Student: Here are the two starting sequences.
Target, the putative nucleotidase YqfW: MLRLGIDIDGTITAQDTFVPYLNRSFNLSISLNDMTDYDLTKLLNITQEEFWDWMNQNEAIIYKEALLAQHAKQSLDLLKEEHKLIYITARRTHLTDITYEWFDRQNIHYDHIELVGGHHKVEAVKNHNIDLFFEDHHGNAMMIAKEAGIPVILFNSPYNQLPIDSNIIRVNNWLEAVQWMNNNKHHLIRVNN
Starting binder, a 90-residue minibinder: GLDESIAEMKALAQADTEEGKLFSDDFRKELEKMTAKLKELREKYEKDKKSGGEKGRKSKKELERHEDRLEFFLYWNYQIFEEKLYKALQ

Structure prediction before any mutation:
């Protein structure tokens, strides 16, 4: 039994979740393929303050309406039978109720959900004794792998194509993530019983 | 909490280290500005809270709005910092 650290946005939710809202708000016709950097302010040609204002007005409805990533539900239902599922998200704490309601509506099991504001994700990974982490953000994956010393599964996207260290594993979807876990289970499990 | 996150980010951004150099002067100036505003709004709320009524409710809302803005600012700039840190380690 492993303790799995799982990001929410772009990991169990569709990576293009924000696209229709951005297009409507900024009168654009972008797609996920146009999102080649996690920092959207450059793509949108706006300031960080303008992006915060937009996020403050829109993020609650965007997260409420978010769709599941392909195969995420099926894969998480399999993993819950053998592992602890601990969600660690950069969502701000005022989004707690919306986040729990979303999990309930999607019928997704969780053992714990932690909303970390700011840069505490590595600390949460250590505090919860996470054995394997799932992320879509290149910088978070690199920092978690380095500072927590655990493997990280990174879900491929146009915005995370920078080179990775050997302790980070790229997958294209949740089926590949589960397959990697099945092939590498003995390296992750330290107790012989 | 928010105060701990502010202190950690200030320490990281102000350090005379390669990591600290990844933050811009604009970021440092804005963090100082937002922190000063937070102190001002907290003091205002503490005064207005004693008066009660609408004045206290208004200043509490103003404080909470600024706290949310500052929390997002810290979160977003930490994400950018992590991406820059990887590029610097290349």
């Amino acid at each position: 039994m492993l303790r799995l650290g799982i990001d929410i946005d772009g990991t169990i939710t569709a990576q293009d979740t924000f696209v229709p809202y951005l297009n409507r708000s900024f009168n654009l016709s972008i797609s996920l393929n146009d999102m080649t950097d996690y920092d959207l302010t450059k793509l949108l040609n706006i300031t960080q303050e303008e992006f915060w204002d937009w996020m403050n007005q829109n993020e609650a409805i965007i997260y409420k309406e978010a769709l599941l990533a392909q195969h995420a539900k099926q894969s998480l239902d399999l993993l819950k039978e053998e592992h602890k599922l601990i969600y660690i998200t950069a969502r701000r704490t005022h989004l707690t109720d919306i986040t729990y309601e979303w999990f309930d509506r999607q019928n997704i099991h969780y053992d714990h959900i932690e909303l970390v504001g700011g840069h505490h994700k590595v600390e949460a990974v250590k505090n919860h004794n996470i054995d394997l982490f799932f992320e879509d953000h290149h910088g978070n994956a690199m920092m978690i792998a380095k500072e927590a010393g655990i493997p990280v599964i990174l879900f491929n996207s146009p915005y995370n194509q920078l080179p990775i260290d050997s302790n980070i594993i790229r997958v294209n979807n949740w089926l590949e993530a589960v397959q990697w876990m099945n092939n590498n289970k003995h390296h992750l499990i330290r107790v012989n019983n | 909490g928010l105060d701990e996150s502010i202190a950690e980010m200030k320490a990281l951004a102000q350090a005379d280290t390669e990591e600290g150099k990844l933050f811009s002067d604009d970021f440092r100036k804005e963090l100082e500005k937002m922190t000063a505003k937070l102190k001002e709004l907290r003091e205002k709320y503490e005064k207005d809270k004693k008066s009660g009524g609408e004045k206290g409710r208004k200043s509490k809302k103003e404080l909470e709005r600024h706290e949310d803005r500052l929390e997002f600012f810290l979160y977003w700039n930490y994400q950018i910092f992590e991406e820059k840190l990887y590029k610097a380690l290349q």
Which part of the target is in play?

Tutor: A surface built from several separate stretches. Helical residues supply Leu40, Gln48 to Asn56, and His138 to Met142. Loops supply Thr36 to Asp39, Ala90 to His94, Gly117 to His120, and Tyr159 to Ile164. It mixes greasy and aromatic side chains with charges of both signs: Asp37, Asp39 and Glu49 are acidic, Arg92 basic. Every structure and every effect on binding discussed here comes from a structure prediction model's scoring of the interface, not from measurement, so real binding is unknown. For the starting binder, the model offers no placement on the target that can be trusted.

Student: Start with glutamate in place of Asp68, on the binder's long fourth helix. How does that design fare?

Tutor: It is computed to be unfavorable, so Asp68 stays. The acid keeps its charge and gains one carbon. With no reliable placement before or after, the contacts cannot say why the extra length hurts.

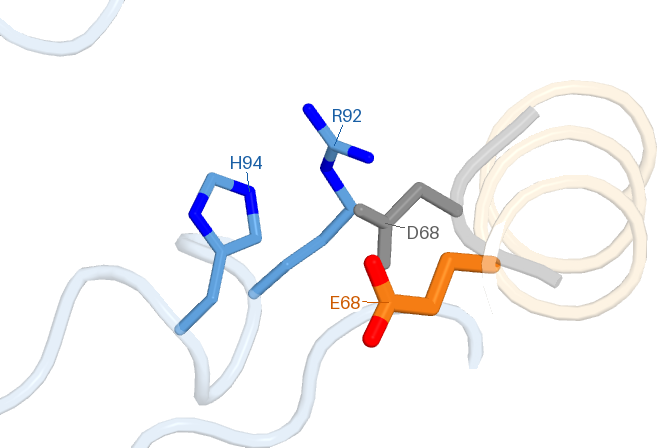
Glutamate in place of Asp68, with the old side chain gray, the new one orange, and the target's Arg92 and His94 blue. Here and below, any dashes link polar atoms that lie close in one sampled model; the description keeps to bonds found in a majority of the models.

Student: What about tyrosine in place of Phe72, on the same helix?

Tutor: Unfavorable again, by computation, and the starting binder remains the best design so far. The replacement keeps the ring and adds a hydroxyl. That suggests the added polar group is unwelcome, but there is still no dependable pose to show what it meets.

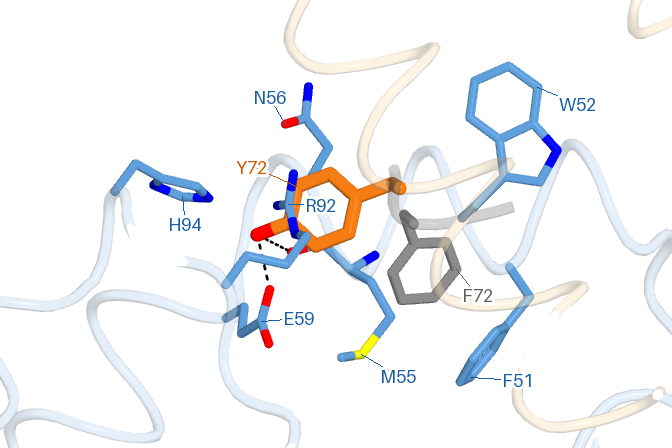
Tyrosine in place of Phe72, shown with the target's Phe51, Trp52, Met55, Asn56, Glu59, Arg92 and His94.

Student: The next design has two replacements on that helix: leucine in place of Phe72 and threonine in place of Asn77.

Tutor: The pair is computed to be unfavorable and is not carried forward. Leucine is greasy but has no aromatic ring; threonine swaps an amide for a smaller hydroxyl-bearing side chain. Either could be responsible, and without a trustworthy pose the contacts do not separate them.

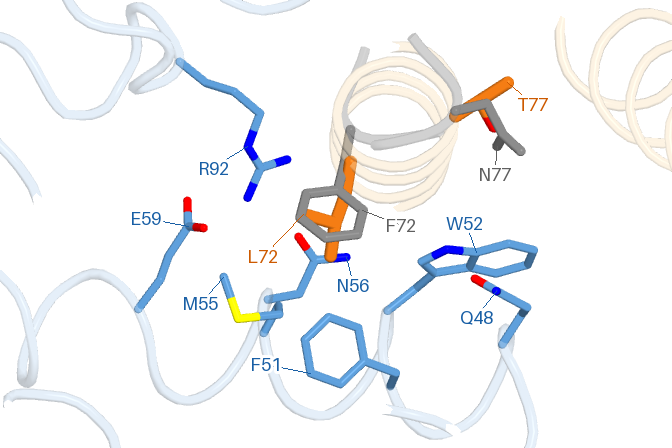
Leucine in place of Phe72 and threonine in place of Asn77, near the target's Gln48, Phe51, Trp52, Met55, Asn56, Glu59 and Arg92.

Student: And methionine in place of Phe72, together with aspartate in place of Glu82?

Tutor: This design, too, is computed to be unfavorable, and both original residues stay. Methionine is flexible and nonpolar but lacks the ring, while aspartate is a shorter acid. The blame cannot be divided between them, and the model still settles on no clear placement.

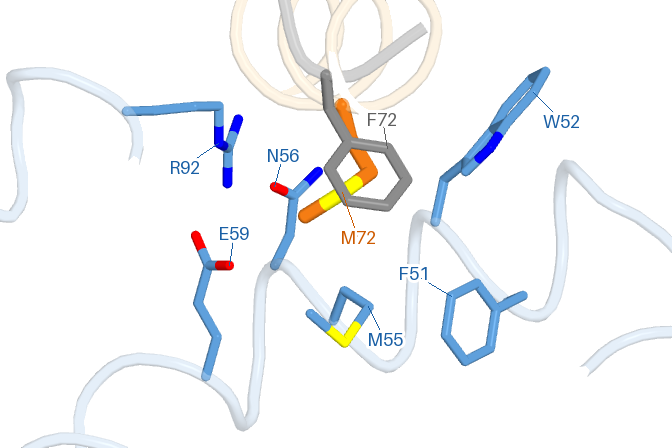
Methionine in place of Phe72, with the target's Phe51, Trp52, Met55, Asn56, Glu59 and Arg92.

Student: Now glutamine in place of Met9, on the first helix, with leucine in place of Glu82 on the fourth.

Tutor: The computed effect is neutral: neither favorable nor unfavorable. The best design so far is unchanged. One replacement makes a greasy side chain polar, and the other makes an acid greasy. Two opposing effects could cancel, or neither may matter; no reliable contacts exist to decide.

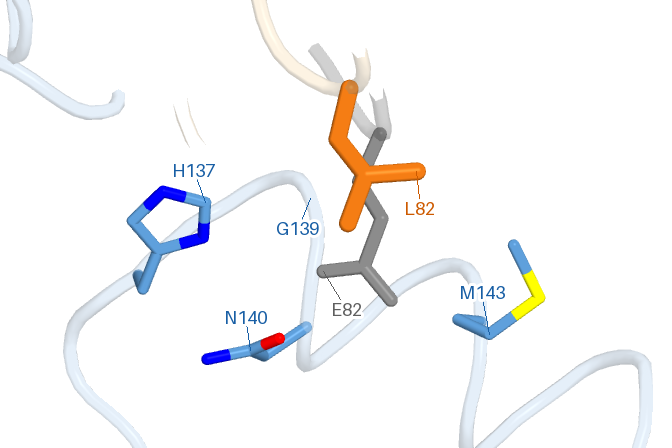
Leucine in place of Glu82, near the target's His137, Gly139, Asn140 and Met143.

Student: What does valine in place of Leu85, near the end of the fourth helix, do?

Tutor: It is computed to be favorable, and Val85 is carried forward. The model now places the binder on the target well enough to read contacts, yet Val85 itself holds no lasting contact there. The gain therefore can't be credited to a direct touch, and the contacts leave it unexplained.

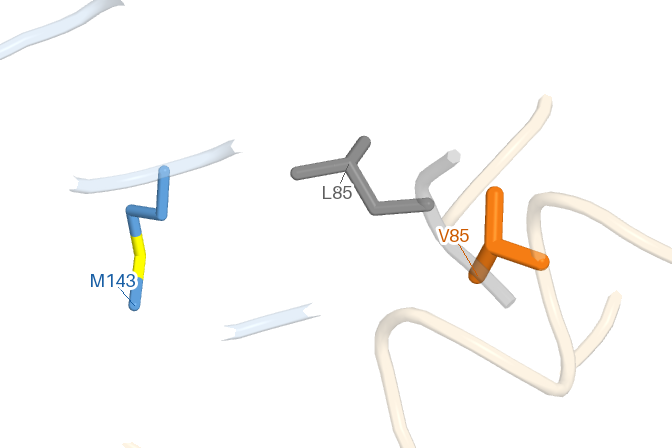
Valine in place of Leu85, with the target's Met143.

Student: On that background, consider glutamate in place of Phe72.

Tutor: That is computed to be strongly unfavorable, so Phe72 stays. In the best design so far, Phe72 lies against the target's Phe51, Trp52, Met55 and Arg92. With glutamate, the trusted placement disappears. Arg92 might welcome an acid, but the likely problem is a charge set among three greasy neighbors.

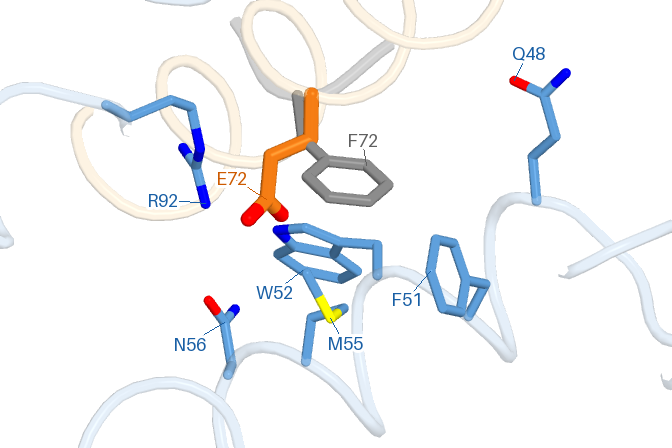
Glutamate in place of Phe72, laid onto the earlier design's pose beside the target's Gln48, Phe51, Trp52, Met55, Asn56 and Arg92.

Student: Then valine in place of Glu8, on the first helix?

Tutor: Computed to be unfavorable; Glu8 is kept. It hydrogen-bonds to the target's His119. Valine's side chain has no polar group to do so, which probably contributes, and the model loses its confidence in the pose.

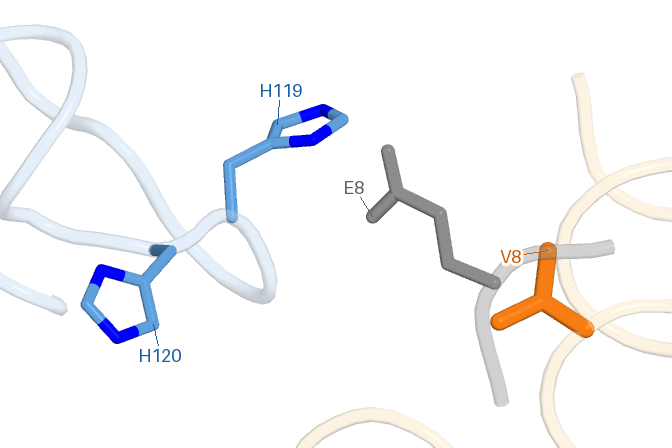
Valine in place of Glu8, near the target's His119 and His120.

Student: How about histidine in place of Phe72 along with phenylalanine in place of Tyr86, both on the fourth helix?

Tutor: Together they are computed to be strongly unfavorable, and neither is kept. Phe72 has the greasy contacts already described, while Tyr86 rests on the target's Leu162 and Pro163. Histidine keeps an aromatic ring but is more polar, which may suit the spot around Phe51 and Trp52 poorly. Removing the hydroxyl at 86 could also matter; this design cannot tell us, since its placement is unreliable.

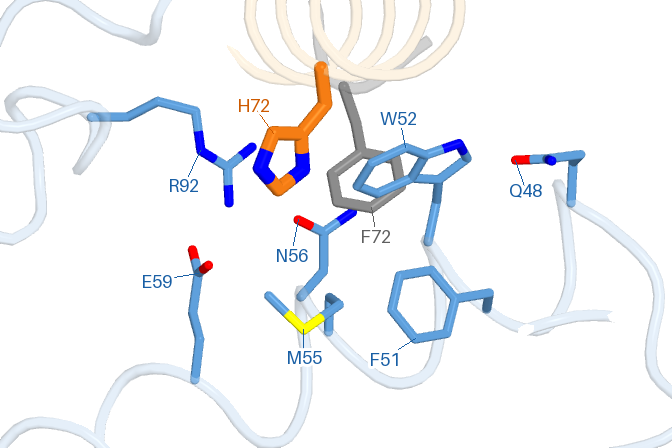
Histidine in place of Phe72, with the target's Gln48, Phe51, Trp52, Met55, Asn56, Glu59 and Arg92.

Student: Serine in place of Asn77 is a single replacement. What happens there?

Tutor: It is computed to be strongly unfavorable, and Asn77 remains. Before the change, Asn77 hydrogen-bonds to the target's Gln48. Serine is also polar, but it is shorter and may not reach as well. No confident placement survives.

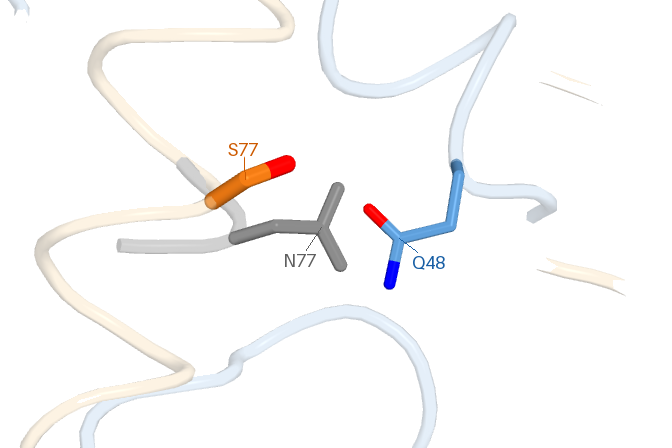
Serine in place of Asn77, near the target's Gln48.

Student: Next, isoleucine in place of Trp76 and lysine in place of Glu82.

Tutor: An unfavorable result is computed for the pair, and the best design so far stands. Trp76 covers the target's Tyr38, Asp39, Gln48 and Phe51, and hydrogen-bonds to Asp39. Isoleucine is smaller and cannot make that bond, a plausible loss. But Glu82, which touches Gly139 and Met143, also changes, so the cause is not isolated.

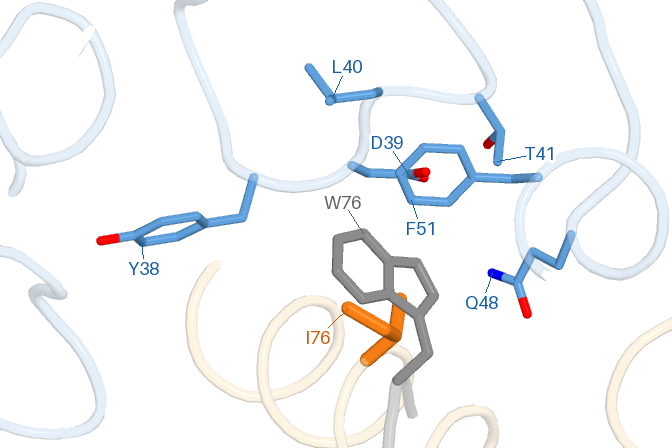
Isoleucine in place of Trp76, with the target's Tyr38, Asp39, Leu40, Thr41, Gln48 and Phe51.

Student: What of asparagine in place of Ser5, on the first helix, combined with glutamine in place of Glu71 on the fourth?

Tutor: Strongly unfavorable, as computed, so both originals stay. Glu71 forms a salt bridge with the target's Arg92, and Ser5 hydrogen-bonds to His119. Glutamine is nearly the same size as glutamate but uncharged, so losing the salt bridge is a reasonable suspect. The change at Ser5 may share the blame.

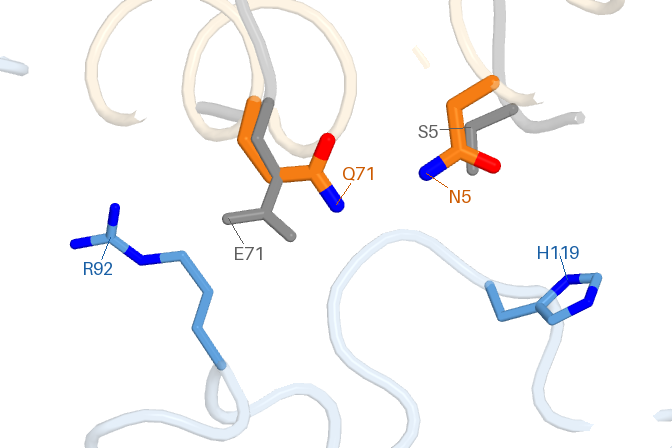
Glutamine in place of Glu71 and asparagine in place of Ser5, near the target's Arg92 and His119.

Student: Back to Asn77: what if lysine takes its place?

Tutor: That design is computed to be strongly unfavorable as well, and Asn77 is retained. The hydrogen bond to the target's Gln48 is again at stake. Lysine is longer and positively charged, so a compact, neutral amide seems the better match.

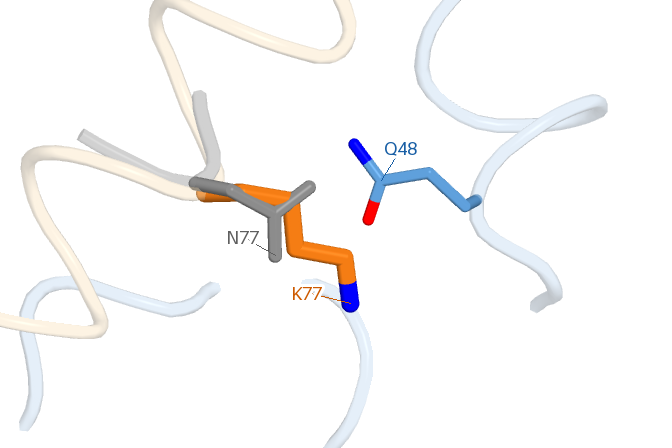
Lysine in place of Asn77, with the target's Gln48.

Student: And lysine in place of Glu8?

Tutor: It is computed to be unfavorable, so Glu8 stays. Its hydrogen bond to the target's His119 is gone, and Lys8 only grazes His120. Elsewhere, the binder's Tyr78 gains a hydrogen bond to His120 but leaves Gly118. Reversing the charge probably gives up a good partner for His119, and the gain at Tyr78 does not make up for it.

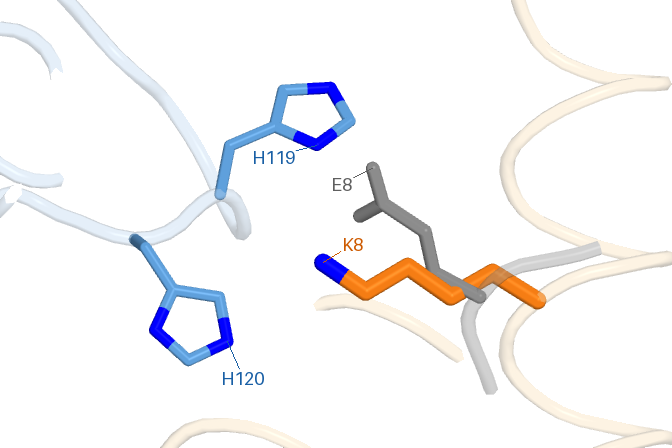
Lysine in place of Glu8, near the target's His119 and His120.

Student: Now two charged residues on the fourth helix change: aspartate in place of Arg69 and tyrosine in place of Glu83.

Tutor: The pair is computed to be strongly favorable, and both are carried forward alongside Val85. Arg69 had paired with the target's Glu49 and lain against Trp52; Asp69 instead forms a salt bridge with Arg92. Glu83 had sat near Asp37, a like charge, while touching Leu162. Tyr83 lies against Asp37, Tyr38, His138 and Leu162, and its side chain hydrogen-bonds to the backbone of Tyr159, Gln161 and Leu162.

The binder also shifts. Asp26, on the third helix, now meets Thr47 and Gln48, while Ser5 and Glu8 lose His119 and Arg65 leaves Trp52. Easing the repulsion near Asp37 may help, but the two replacements are not separated here.

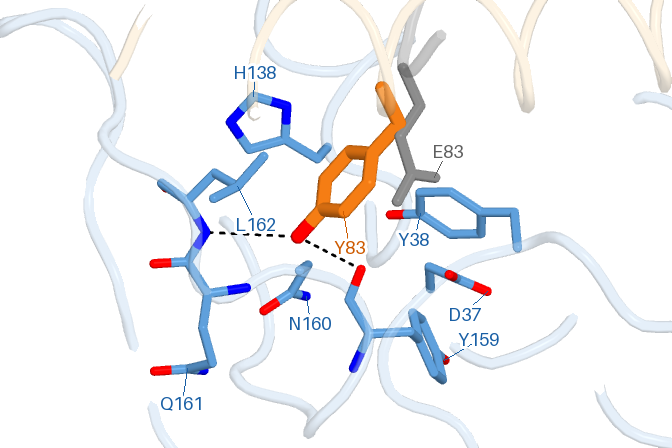
Tyrosine in place of Glu83, with the target's Asp37, Tyr38, His138, Tyr159, Asn160, Gln161 and Leu162.

Student: On this new background, what does phenylalanine in place of Tyr83 do?

Tutor: It is computed to be unfavorable, so Tyr83 stays. Only the hydroxyl is removed. Phe83 still touches Asp37 and Leu162, but the hydrogen bonds to the loop's backbone vanish, as do the contacts with Tyr38 and His138. Nearby, Lys84 leaves Asp39 and Tyr86 leaves Pro163. The hydroxyl therefore appears to matter beyond the ring alone.

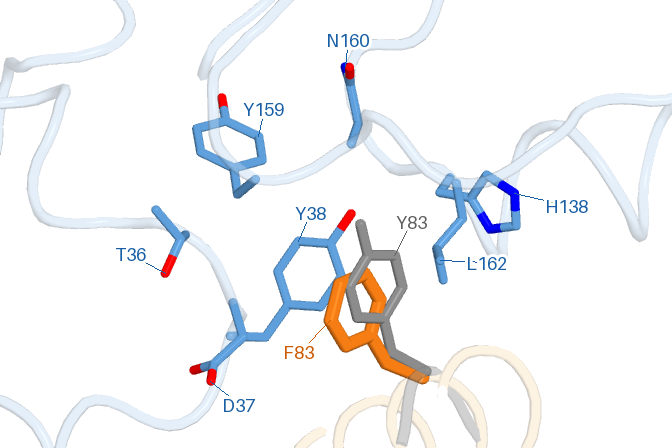
Phenylalanine in place of Tyr83, near the target's Thr36, Asp37, Tyr38, His138, Tyr159, Asn160 and Leu162.

Student: And aspartate in place of Glu30, on the third helix?

Tutor: Strongly unfavorable by computation; Glu30 is kept. It lies along the target's Gln48 and Glu49. Aspartate has the same charge but is one carbon shorter, so reach is the likely issue. The confident placement is lost.

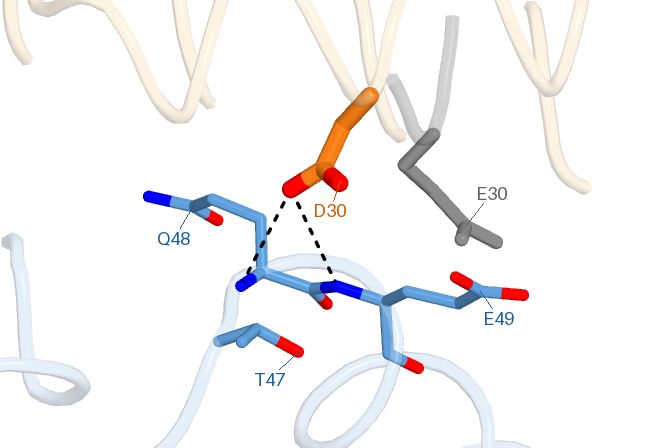
Aspartate in place of Glu30, with the target's Thr47, Gln48 and Glu49.

Student: So which design comes out on top?

Tutor: The one carrying Val85, Asp69 and Tyr83. Relative to the starting binder it is computed to be strongly favorable, with a confident predicted interface.
Final binder: GLDESIAEMKALAQADTEEGKLFSDDFRKELEKMTAKLKELREKYEKDKKSGGEKGRKSKKELERHEDDLEFFLYWNYQIFEYKVYKALQ

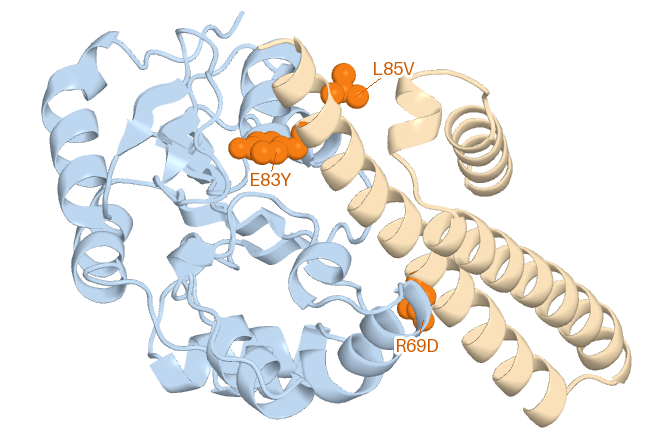
The whole final complex, target pale blue and binder pale orange, with the side chains that differ from the start as orange spheres.

Student: What, then, does this target want from a binder?

Tutor: The predictions favor a long helix, the fourth, carrying most of the interface, with the third helix supporting it around Gln48 and Glu49.

At position 72, they favor phenylalanine. In the final design it meets the target's Trp52, Ala90, Arg92 and Gly118. Tyrosine and glutamate each score worse alone; leucine, methionine and histidine do so only in company. Avoid charge there, and be wary of added polarity or a lost ring.

At 77, keep asparagine for Gln48: serine and lysine both fail in the predictions. At 83, favor tyrosine, whose hydroxyl reaches the 159 to 162 loop. At 30, keep the full length of glutamate. Trp76 offers broad cover over Leu40, Phe51 and Trp52, though its replacement was never tested alone.

Match charges, too. Asp69 pairs with Arg92, Lys33 with Glu49, and Lys84 with Asp39. An acid facing Asp37 looks like a poor choice, though the design that removed one also changed residue 69.

Some doubts remain. Glu8 helps only in the earlier pose, since its contact with His119 is absent from the final one. Position 82 is unresolved, and the benefit of Val85 has no explanation in the contacts.